# Designing a nanobody against a YbaB/EbfC family protein

Target, a YbaB/EbfC family nucleoid-associated protein from candidate-phyla bacteria: MASFGKLGELYKMQKEAREMQKKMKALIIDGESKDGLVVVSINGTQEIEDVSIEDSLLSVDRKDDLIKRLKQAAKAANKKLQKEMMKDMDMGKLKGMLGM

Starting nanobody: EVQLVESGGGLVQPGGSLRLSCAASDYTDTFAAVGWYRQAPGKGREFVAAILWDGTTLYADSVKGRFTISRDNSKNTVYLQMNSLRAEDTAVYYCAALDLGLPPTLYWGQGTQVTVSS

Predicted starting complex, target first:
């Protein structure tokens, strides 16, 4: 048996993995604090790409306010990412989770 | 933090109709699914209907054509319109929401009684 077919299969798997990672890294999700003063941007692999902070939060007296909004923004970004991932969810798996 | 509150249960004659409501503390389209289950006395809880985040609806075979699930995101509410009710529909009806966090979690309401009886 030639091993050529196994090498082709490995190449296909590696290509698909690289394309999936490229797709996930290209997906950018912005989550905001409730008042919009902080925005956290993550990619599909959950790496932080950027954080935007309104200048009014950049003083020593506003430290707790900044932390609160950072937490809100990060939570919002992760929630949106979960929603985006649901678009590709296998219907059979979802039906199983529902007990169908 | 997720809270689900059912309403609309009651006593109804065979052939009648009821509309159940499930009010959620969060937007209903942020869950993978929001739906209804029911449990008759002495039986396990069984799936009735669900509406997915994308609006797709799913029904148990026993209720297809008689029950309709719908969602109003402006009110964070999911509805179950139950028509042509039968004695075998008698059960406690539970609202449930599937969150695909880590781990995936199914949240439950407290239930509302539906009784179909002459």
């Amino acid at each position: 048996m030639a091993s050529f077919g196994k090498l082709g299969e490995l190449y296909k798997m590696q290509k698909e993995a690289r394309e999936m990672q490229k797709k996930m890294k290209a997906l950018i999700i912005d989550g905001e604090s409730k008042d919009g003063l902080v925005v956290v941007s993550i990619n599909g692999t959950q790496e932080i790409e950027d954080v935007s902070i309104e200048d009014s939060l950049l003083s020593v007296d506003r430290k707790d306010d900044l932390i609160k909004r950072l937490k809100q923004a990060a939570k919002a970004a992760n929630k949106k990412l979960q929603k985006e991932m649901m678009k590709d969810m296998d219907m059979g798996k979802l039906k199983g989770m529902l007990g169908m | 933090e997720v809270q689900l509150v059912e309403s609309g249960g009651g006593l109804v004659q065979p052939g009648g109709s009821l509309r159940l409501s499930c009010a959620a503390s969060d937007y209903t389209d942020t869950f993978a699914a929001v739906g209804w289950y029911r449990q008759a006395p002495g039986k396990g809880r069984e799936f009735v209907a669900a509406i997915l985040w994308d609006g797709t609806t799913l029904y148990a075979d026993s209720v297809k054509g008689r029950f309709t699930i719908s969602r109003d995101n402006s009110k964070n509410t999911v509805y179950l319109q139950m028509n042509s009710l039968r004695a075998e529909d008698t059960a406690v009806y539970y609202c449930a929401a599937l969150d695909l966090g880590l781990p995936p979690t199914l949240y439950w309401g407290q239930g509302t009684q539906v009784t179909v009886s002459s």

The site is largely helical and rich in methionine. The nanobody's binding loops, CDR1 to CDR3, and two framework residues meet target Met86, Met89, Met91, Leu94, Met97, Leu98 and Met100, along with nearby lysines. Numbering is sequential along each chain, not an antibody scheme.

All structures and binding effects here are computed, not measured. Each design makes substitutions in the running best, initially the starting nanobody, and is compared with it.

## Design 1: phenylalanine 31 to leucine, alanine 50 to tryptophan, leucine 58 to isoleucine

What do one CDR1 and two CDR2 substitutions do together?

Prediction: The calculation disfavors them. Phe31 and Ala50 originally graze target Met86 and Leu98 respectively, while Leu58 rests against target Lys95 and Met100. The variant has no reliable pose. Tryptophan may be too bulky, but no substitution can be singled out.

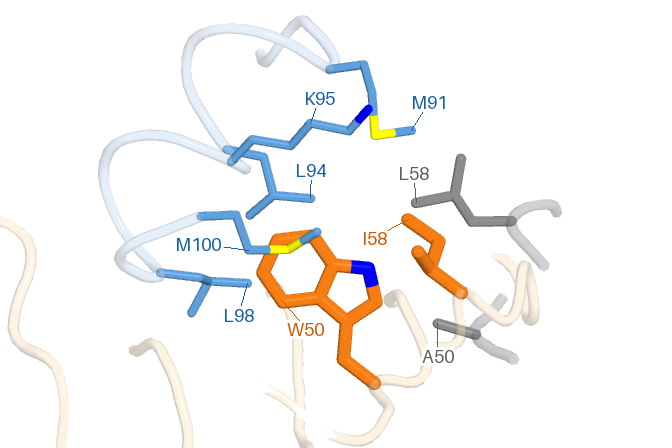
Leucine 58 to isoleucine and alanine 50 to tryptophan near target Lys95, Leu98 and Met100, with old side chains gray, new ones orange and target residues blue. Only one of the repeated predictions is pictured each time, with dashes for its possible hydrogen bonds; the text follows the consensus of the predictions, so the two can differ.

## Design 2: tryptophan 53 to tyrosine, leucine 58 to tryptophan, leucine 100 to isoleucine

How does this reshaping of CDR2 and CDR3 fare?

Prediction: Predicted affinity is about the same, so the starting design stays. Trp58 adds contacts with target Met91, Leu94 and Leu98. Tyr53 hydrogen-bonds to the target's Met86 backbone but gives up Lys87, and Ile100 loses target Met97. Gains and losses may cancel.

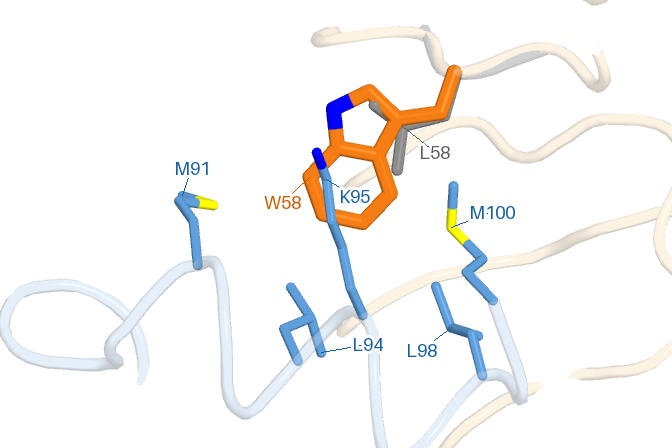
Leucine 58 to tryptophan among target Met91, Leu94, Lys95, Leu98 and Met100.

## Design 3: threonine 30 to isoleucine, phenylalanine 31 to tyrosine, glycine 101 to alanine

What follows from slightly enlarging two CDR1 residues and one in CDR3?

Prediction: Predicted affinity is higher, and this becomes the running best. All three old residues make only marginal contact. Ile30 now lies against target Lys75, Asn78 and Lys79, and its backbone hydrogen-bonds to Gln82. Ala101 meets target Gln46, while Tyr31 only brushes Gln82.

Nanobody Asp29 trades its salt bridge with target Lys83 for two with Lys75 and Lys79, and nanobody Tyr27 also reaches Lys75. Lysine offers both a greasy stem and a charged tip, which may explain why this arrangement suits it. The credit belongs to the set.

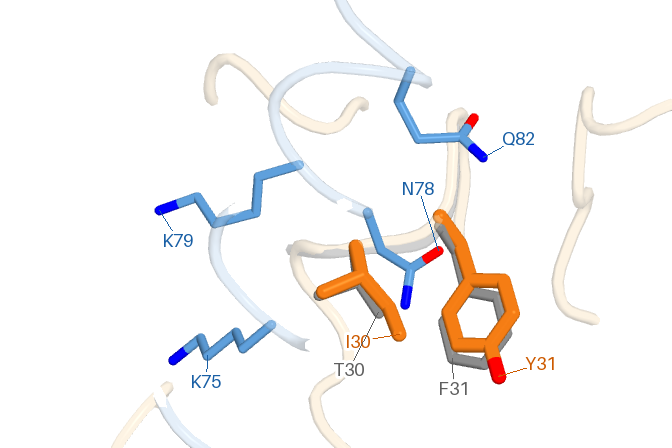
Threonine 30 to isoleucine and phenylalanine 31 to tyrosine beside target Lys75, Asn78, Lys79 and Gln82.

## Design 4: tyrosine 31 to arginine

What does a positive charge do at this CDR1 position?

Prediction: The calculation disfavors it, and no dependable pose emerges. Tyr31's faint contact with target Gln82 does not explain this. The ring may support the loop, or nearby target lysines may repel arginine.

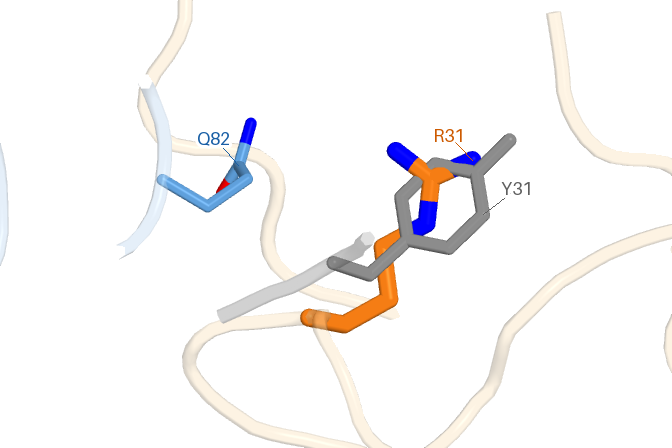
Tyrosine 31 to arginine near target Gln82.

## Design 5: leucine 102 to tyrosine

How does an aromatic ring fare here in CDR3?

Prediction: It is favored by the calculation and joins the running best. Tyr102 keeps leucine's contacts with target Met20, Met24 and Thr45, adds Gln21, and forms a backbone-to-backbone hydrogen bond with Gly44. A broad ring plausibly covers these flexible methionines better.

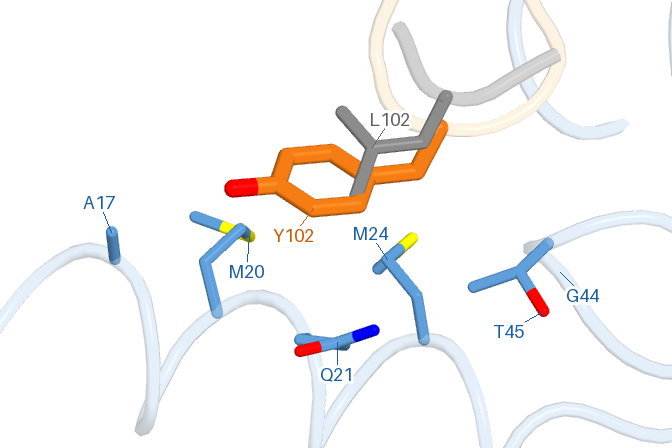
Leucine 102 to tyrosine by target Met20, Gln21, Met24, Gly44 and Thr45.

## Design 6: isoleucine 30 to serine, leucine 98 to proline, leucine 100 to phenylalanine

What happens when three aliphatic residues in CDR1 and CDR3 change?

Prediction: Predicted affinity is much lower, and the pose is uncertain. In the running best, Ile30 contacts target Lys75 and Asn78, nanobody Leu98 contacts target Met97 and Leu98, and Leu100 sits among four target methionines. Serine removes nonpolar surface, proline constrains the backbone and phenylalanine adds bulk. Any could be responsible.

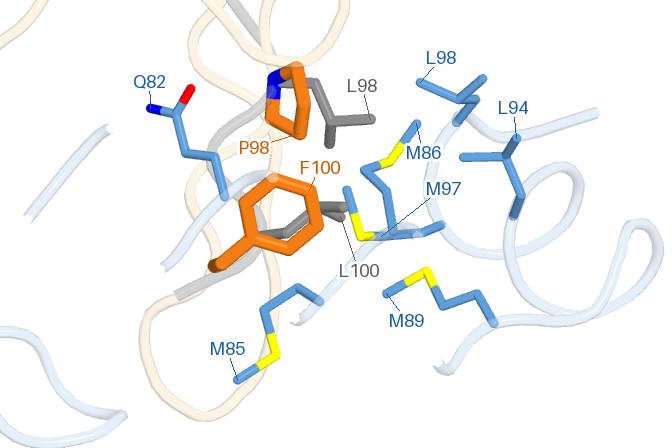
Leucine 100 to phenylalanine and leucine 98 to proline near target Met85, Met86, Met89, Met97 and Leu98.

## Design 7: tryptophan 53 to valine

What does a much smaller side chain do in CDR2?

Prediction: The calculation strongly favors it, giving a new running best. Val53 keeps tryptophan's contacts with target Lys83 and Met86 and adds Lys79. Nanobody Ala32 and Leu52 now also reach Met86, although contacts with target Met91 and Lys95 are lost. Removing bulk may let the loops settle closer to the helix.

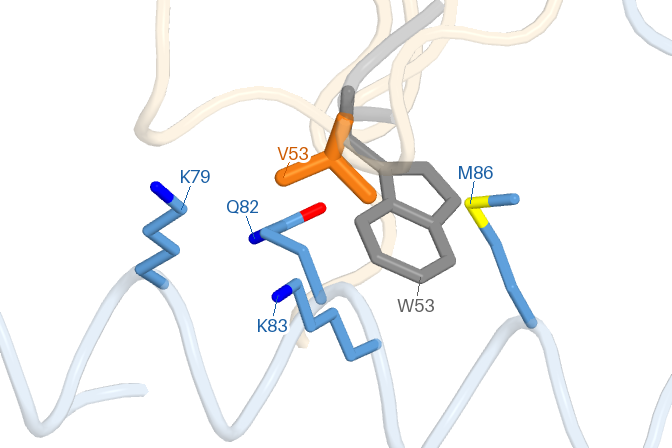
Tryptophan 53 to valine beside target Lys79, Lys83 and Met86.

## Design 8: leucine 100 to phenylalanine

How does this CDR3 substitution fare alone?

Prediction: Predicted affinity is far lower. Phe100 retains the backbone hydrogen bond to target Gln82 and the contacts with Met85, Met86, Met89 and Met97, even adding Leu94. However, nanobody Leu98 loses target Leu98, and nanobody Pro104 loses Met97. The ring seems to displace its neighbors.

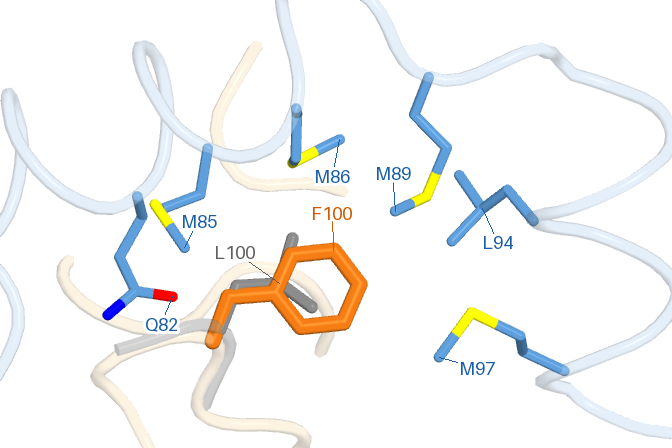
Leucine 100 to phenylalanine among target Met85, Met86, Met89, Leu94 and Met97.

## Design 9: aspartate 99 to glutamate

Does one extra methylene matter in CDR3?

Prediction: It is strongly disfavored by the calculation. Asp99 hydrogen-bonds to target Gln82, whereas Glu99 bonds to and rests against Gln46. Nanobody Tyr102 also loses target Thr45. With charge unchanged, length is the likely cause.

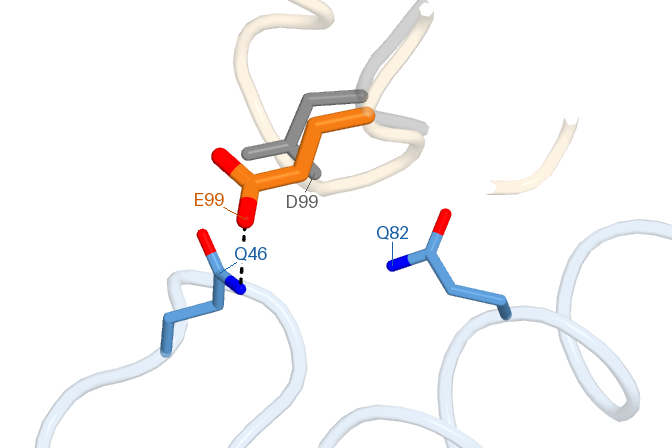
Aspartate 99 to glutamate near target Gln46 and Gln82.

## Design 10: leucine 58 to aspartate

What does an acid do at this CDR2 position?

Prediction: Predicted affinity is much lower. Contact with target Met100 gives way to a salt bridge with Lys87, and the pose shifts. Nanobody Asp29 loses target Lys79, Phe47 loses target Leu98, and Leu52 loses target Met86. One new ion pair apparently cannot repay those losses.

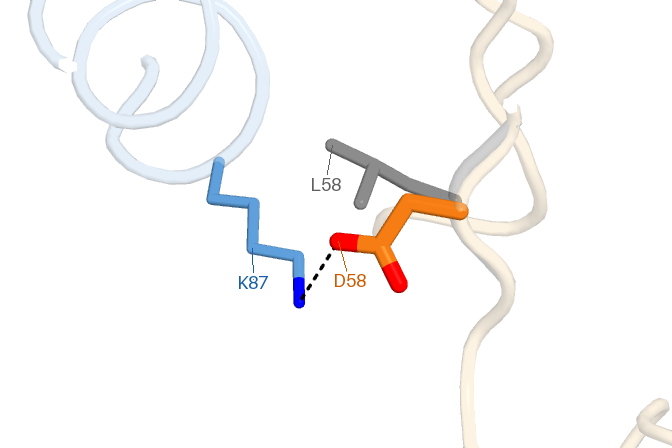
Leucine 58 to aspartate with target Lys87.

## Design 11: tyrosine 102 to valine

How does a small, branched side chain fare here in CDR3?

Prediction: The calculation heavily disfavors it. In the running best, Tyr102 touches four target residues and hydrogen-bonds to the backbones of Ala17 and Gly44. Valine keeps only target Met24, probably because it is too short to span the patch.

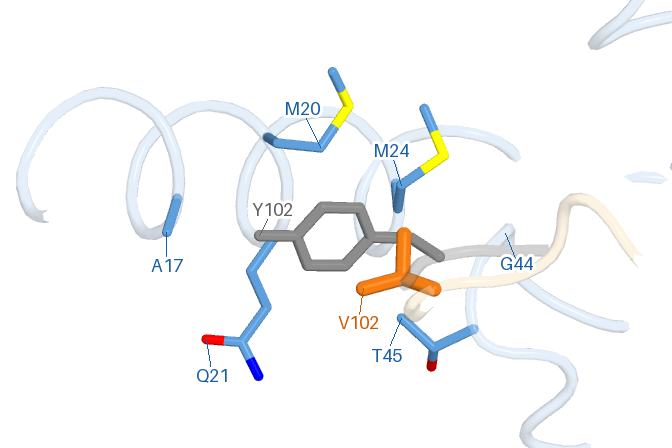
Tyrosine 102 to valine near target Ala17, Met20, Gln21, Met24 and Gly44.

## Design 12: aspartate 54 to serine

What follows from removing a CDR2 charge?

Prediction: Predicted affinity is essentially unchanged, and Asp54 stays. It only grazes target Met86, and serine has no lasting contact. Nanobody Leu58 gains target Met91 while Val53 and Leu100 lose Met86. Position 54 appears peripheral.

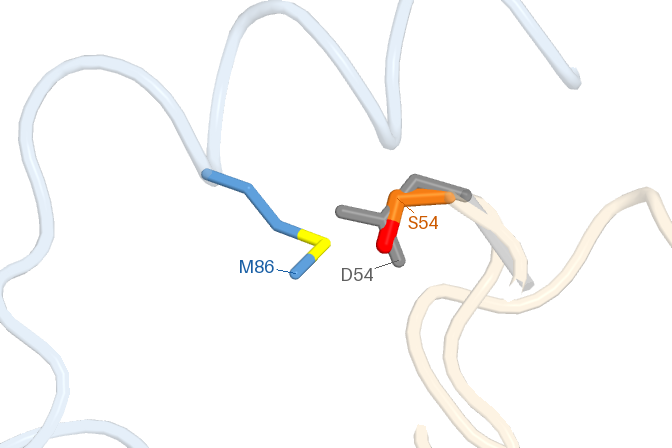
Aspartate 54 to serine near target Met86.

## Design 13: tyrosine 102 to phenylalanine

Does this CDR3 ring need its hydroxyl?

Prediction: The calculation rates the two about equally, so tyrosine stays. Phenylalanine loses the hydrogen bond to target Ala17 but keeps the Gly44 bond and all the packing. The ring appears to matter more than the hydroxyl.

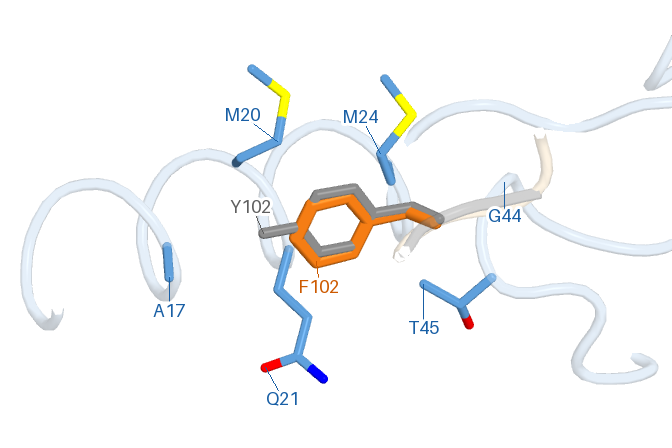
Tyrosine 102 to phenylalanine by target Ala17, Met20, Gln21, Met24 and Gly44.

## Design 14: aspartate 29 to tyrosine, aspartate 54 to tyrosine, leucine 100 to glutamine

What does one substitution in each loop do?

Prediction: Predicted affinity is far lower, with no trustworthy pose. Tyrosine cannot replace Asp29's salt bridges to target Lys75 and Lys79, and glutamine brings a polar group where Leu100 meets target methionines. Either could hurt, and a role for Tyr54 cannot be excluded.

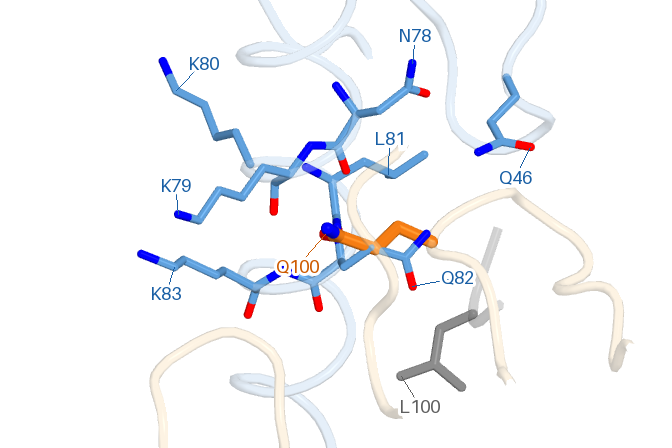
Leucine 100 to glutamine, overlaid on the earlier pose, near target Gln46, Lys79, Gln82 and Lys83.

## Design 15: leucine 58 to isoleucine

Does branching matter at this CDR2 position?

Prediction: Predicted affinity holds about level, and leucine stays. Both isomers rest against target Met100, suggesting that nonpolar character matters more than exact shape.

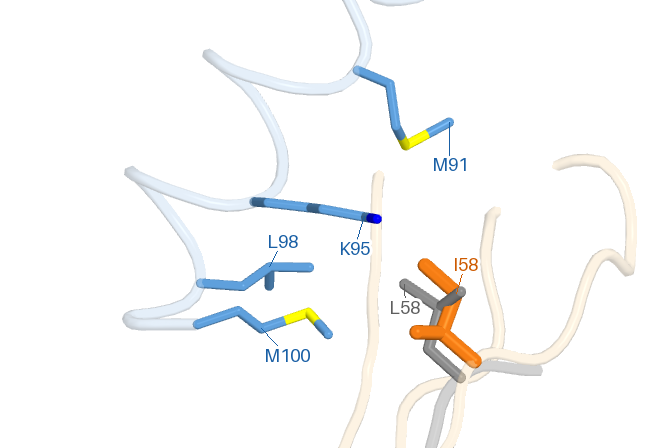
Leucine 58 to isoleucine near target Leu98 and Met100.

## Design 16: tyrosine 102 to asparagine

How does a small amide fare in place of the CDR3 ring?

Prediction: It is strongly disfavored by the calculation. Like valine, asparagine retains only target Met24 and loses both hydrogen bonds. Polarity seems no replacement for the ring's reach.

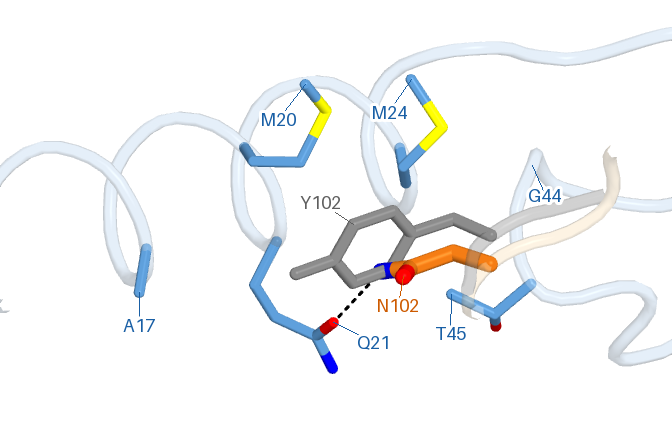
Tyrosine 102 to asparagine near target Ala17, Met20, Gln21, Met24 and Gly44.

## Design 17: alanine 32 to leucine

What does added bulk do here in CDR1?

Prediction: Predicted affinity is much lower. Leu32 keeps alanine's backbone bond to target Gln82 and its Met86 contact, and adds Leu94. Yet nanobody Leu98 loses target Leu98, and Leu100 loses target Met86. As with Phe100, reaching Leu94 comes with lost CDR3 packing, which suggests crowding.

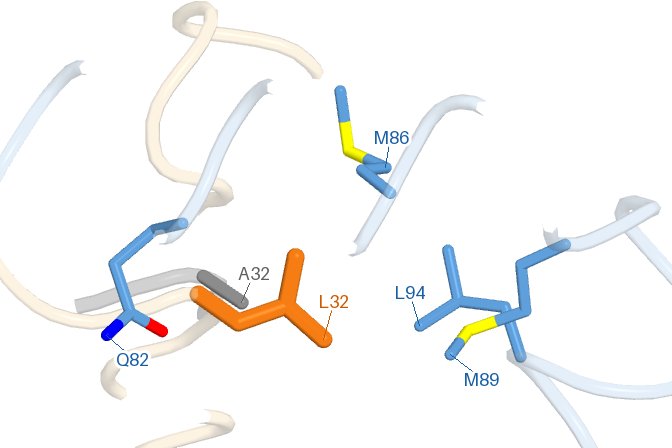
Alanine 32 to leucine beside target Gln82, Met86, Met89 and Leu94.

## Design 18: tyrosine 31 to phenylalanine, alanine 101 to glycine, tyrosine 102 to leucine

What happens when these CDR1 and CDR3 positions regain their starting residues?

Prediction: The calculation strongly disfavors the combination. Position 31 still just brushes target Gln82, Gly101 loses target Gln46, and Leu102 keeps only target Gln21. Losing the ring at 102 fits the earlier results, though its share is not isolated.

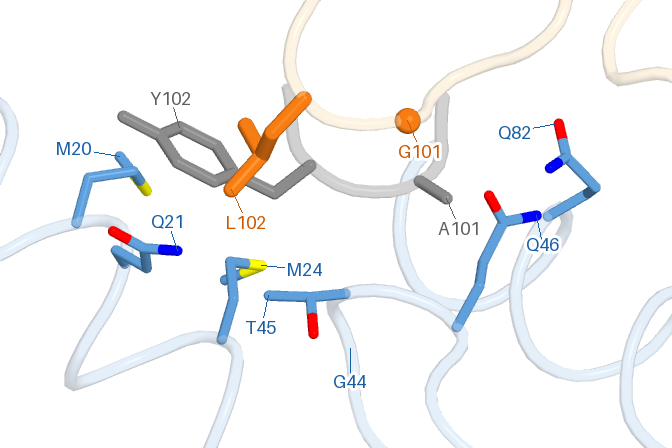
Tyrosine 102 to leucine and alanine 101 to glycine near target Met20, Gln21, Met24 and Gln46.

## Design 19: aspartate 99 to arginine

What does reversing this CDR3 charge do?

Prediction: Predicted affinity is far lower. Like glutamate, arginine leaves target Gln82 to hydrogen-bond with and lie against Gln46. Opposite charges give the same result, pointing to excess length.

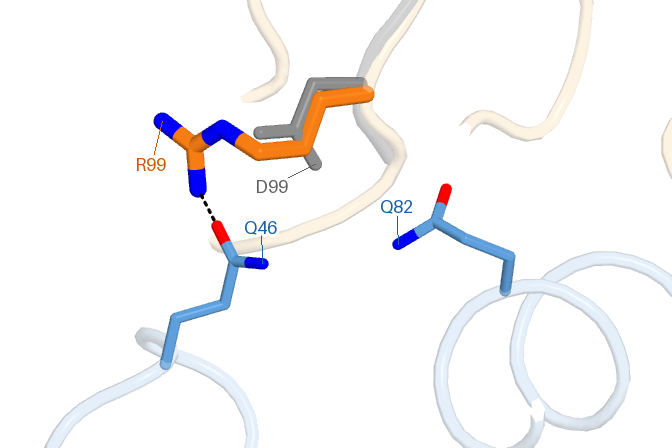
Aspartate 99 to arginine near target Gln46 and Gln82.

## The resulting nanobody

The overall best is design 7: EVQLVESGGGLVQPGGSLRLSCAASDYTDIYAAVGWYRQAPGKGREFVAAILVDGTTLYADSVKGRFTISRDNSKNTVYLQMNSLRAEDTAVYYCAALDLAYPPTLYWGQGTQVTVSS

It carries threonine 30 to isoleucine, phenylalanine 31 to tyrosine, tryptophan 53 to valine, glycine 101 to alanine and leucine 102 to tyrosine. Its predicted affinity is far higher than the start's, and its interface is modelled with confidence.

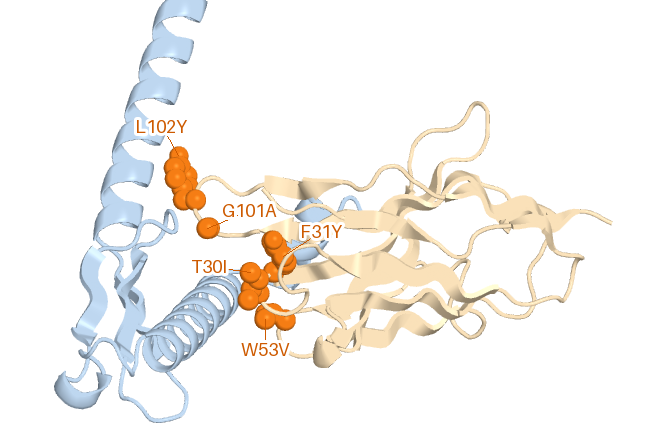
The final complex, with the target pale blue, the nanobody pale orange and substituted side chains as orange spheres.

## What this target wants from a binder

The predictions favor closely fitted nonpolar side chains around the target's methionines: leucines at nanobody positions 98 and 100, small Ala32 and Val53 against target Met86, and leucine or isoleucine at 58. Framework Tyr37 and Phe47 meet target Leu98. Position 102 does best with tyrosine or phenylalanine across target Met20, Gln21 and Met24.

Among polar contacts, the predictions favor short Asp99 bonded to target Gln82. The best design also pairs Asp29 with target Lys75 and Lys79, beside Ile30, and sets Ala101 against target Gln46, though none of these three is tested alone.

The calculation disfavors extra bulk at nanobody positions 32 and 100, longer side chains at 99, arginine at 31, aspartate at 58 and small residues at 102. A new contact is a poor trade when it costs neighboring residues theirs.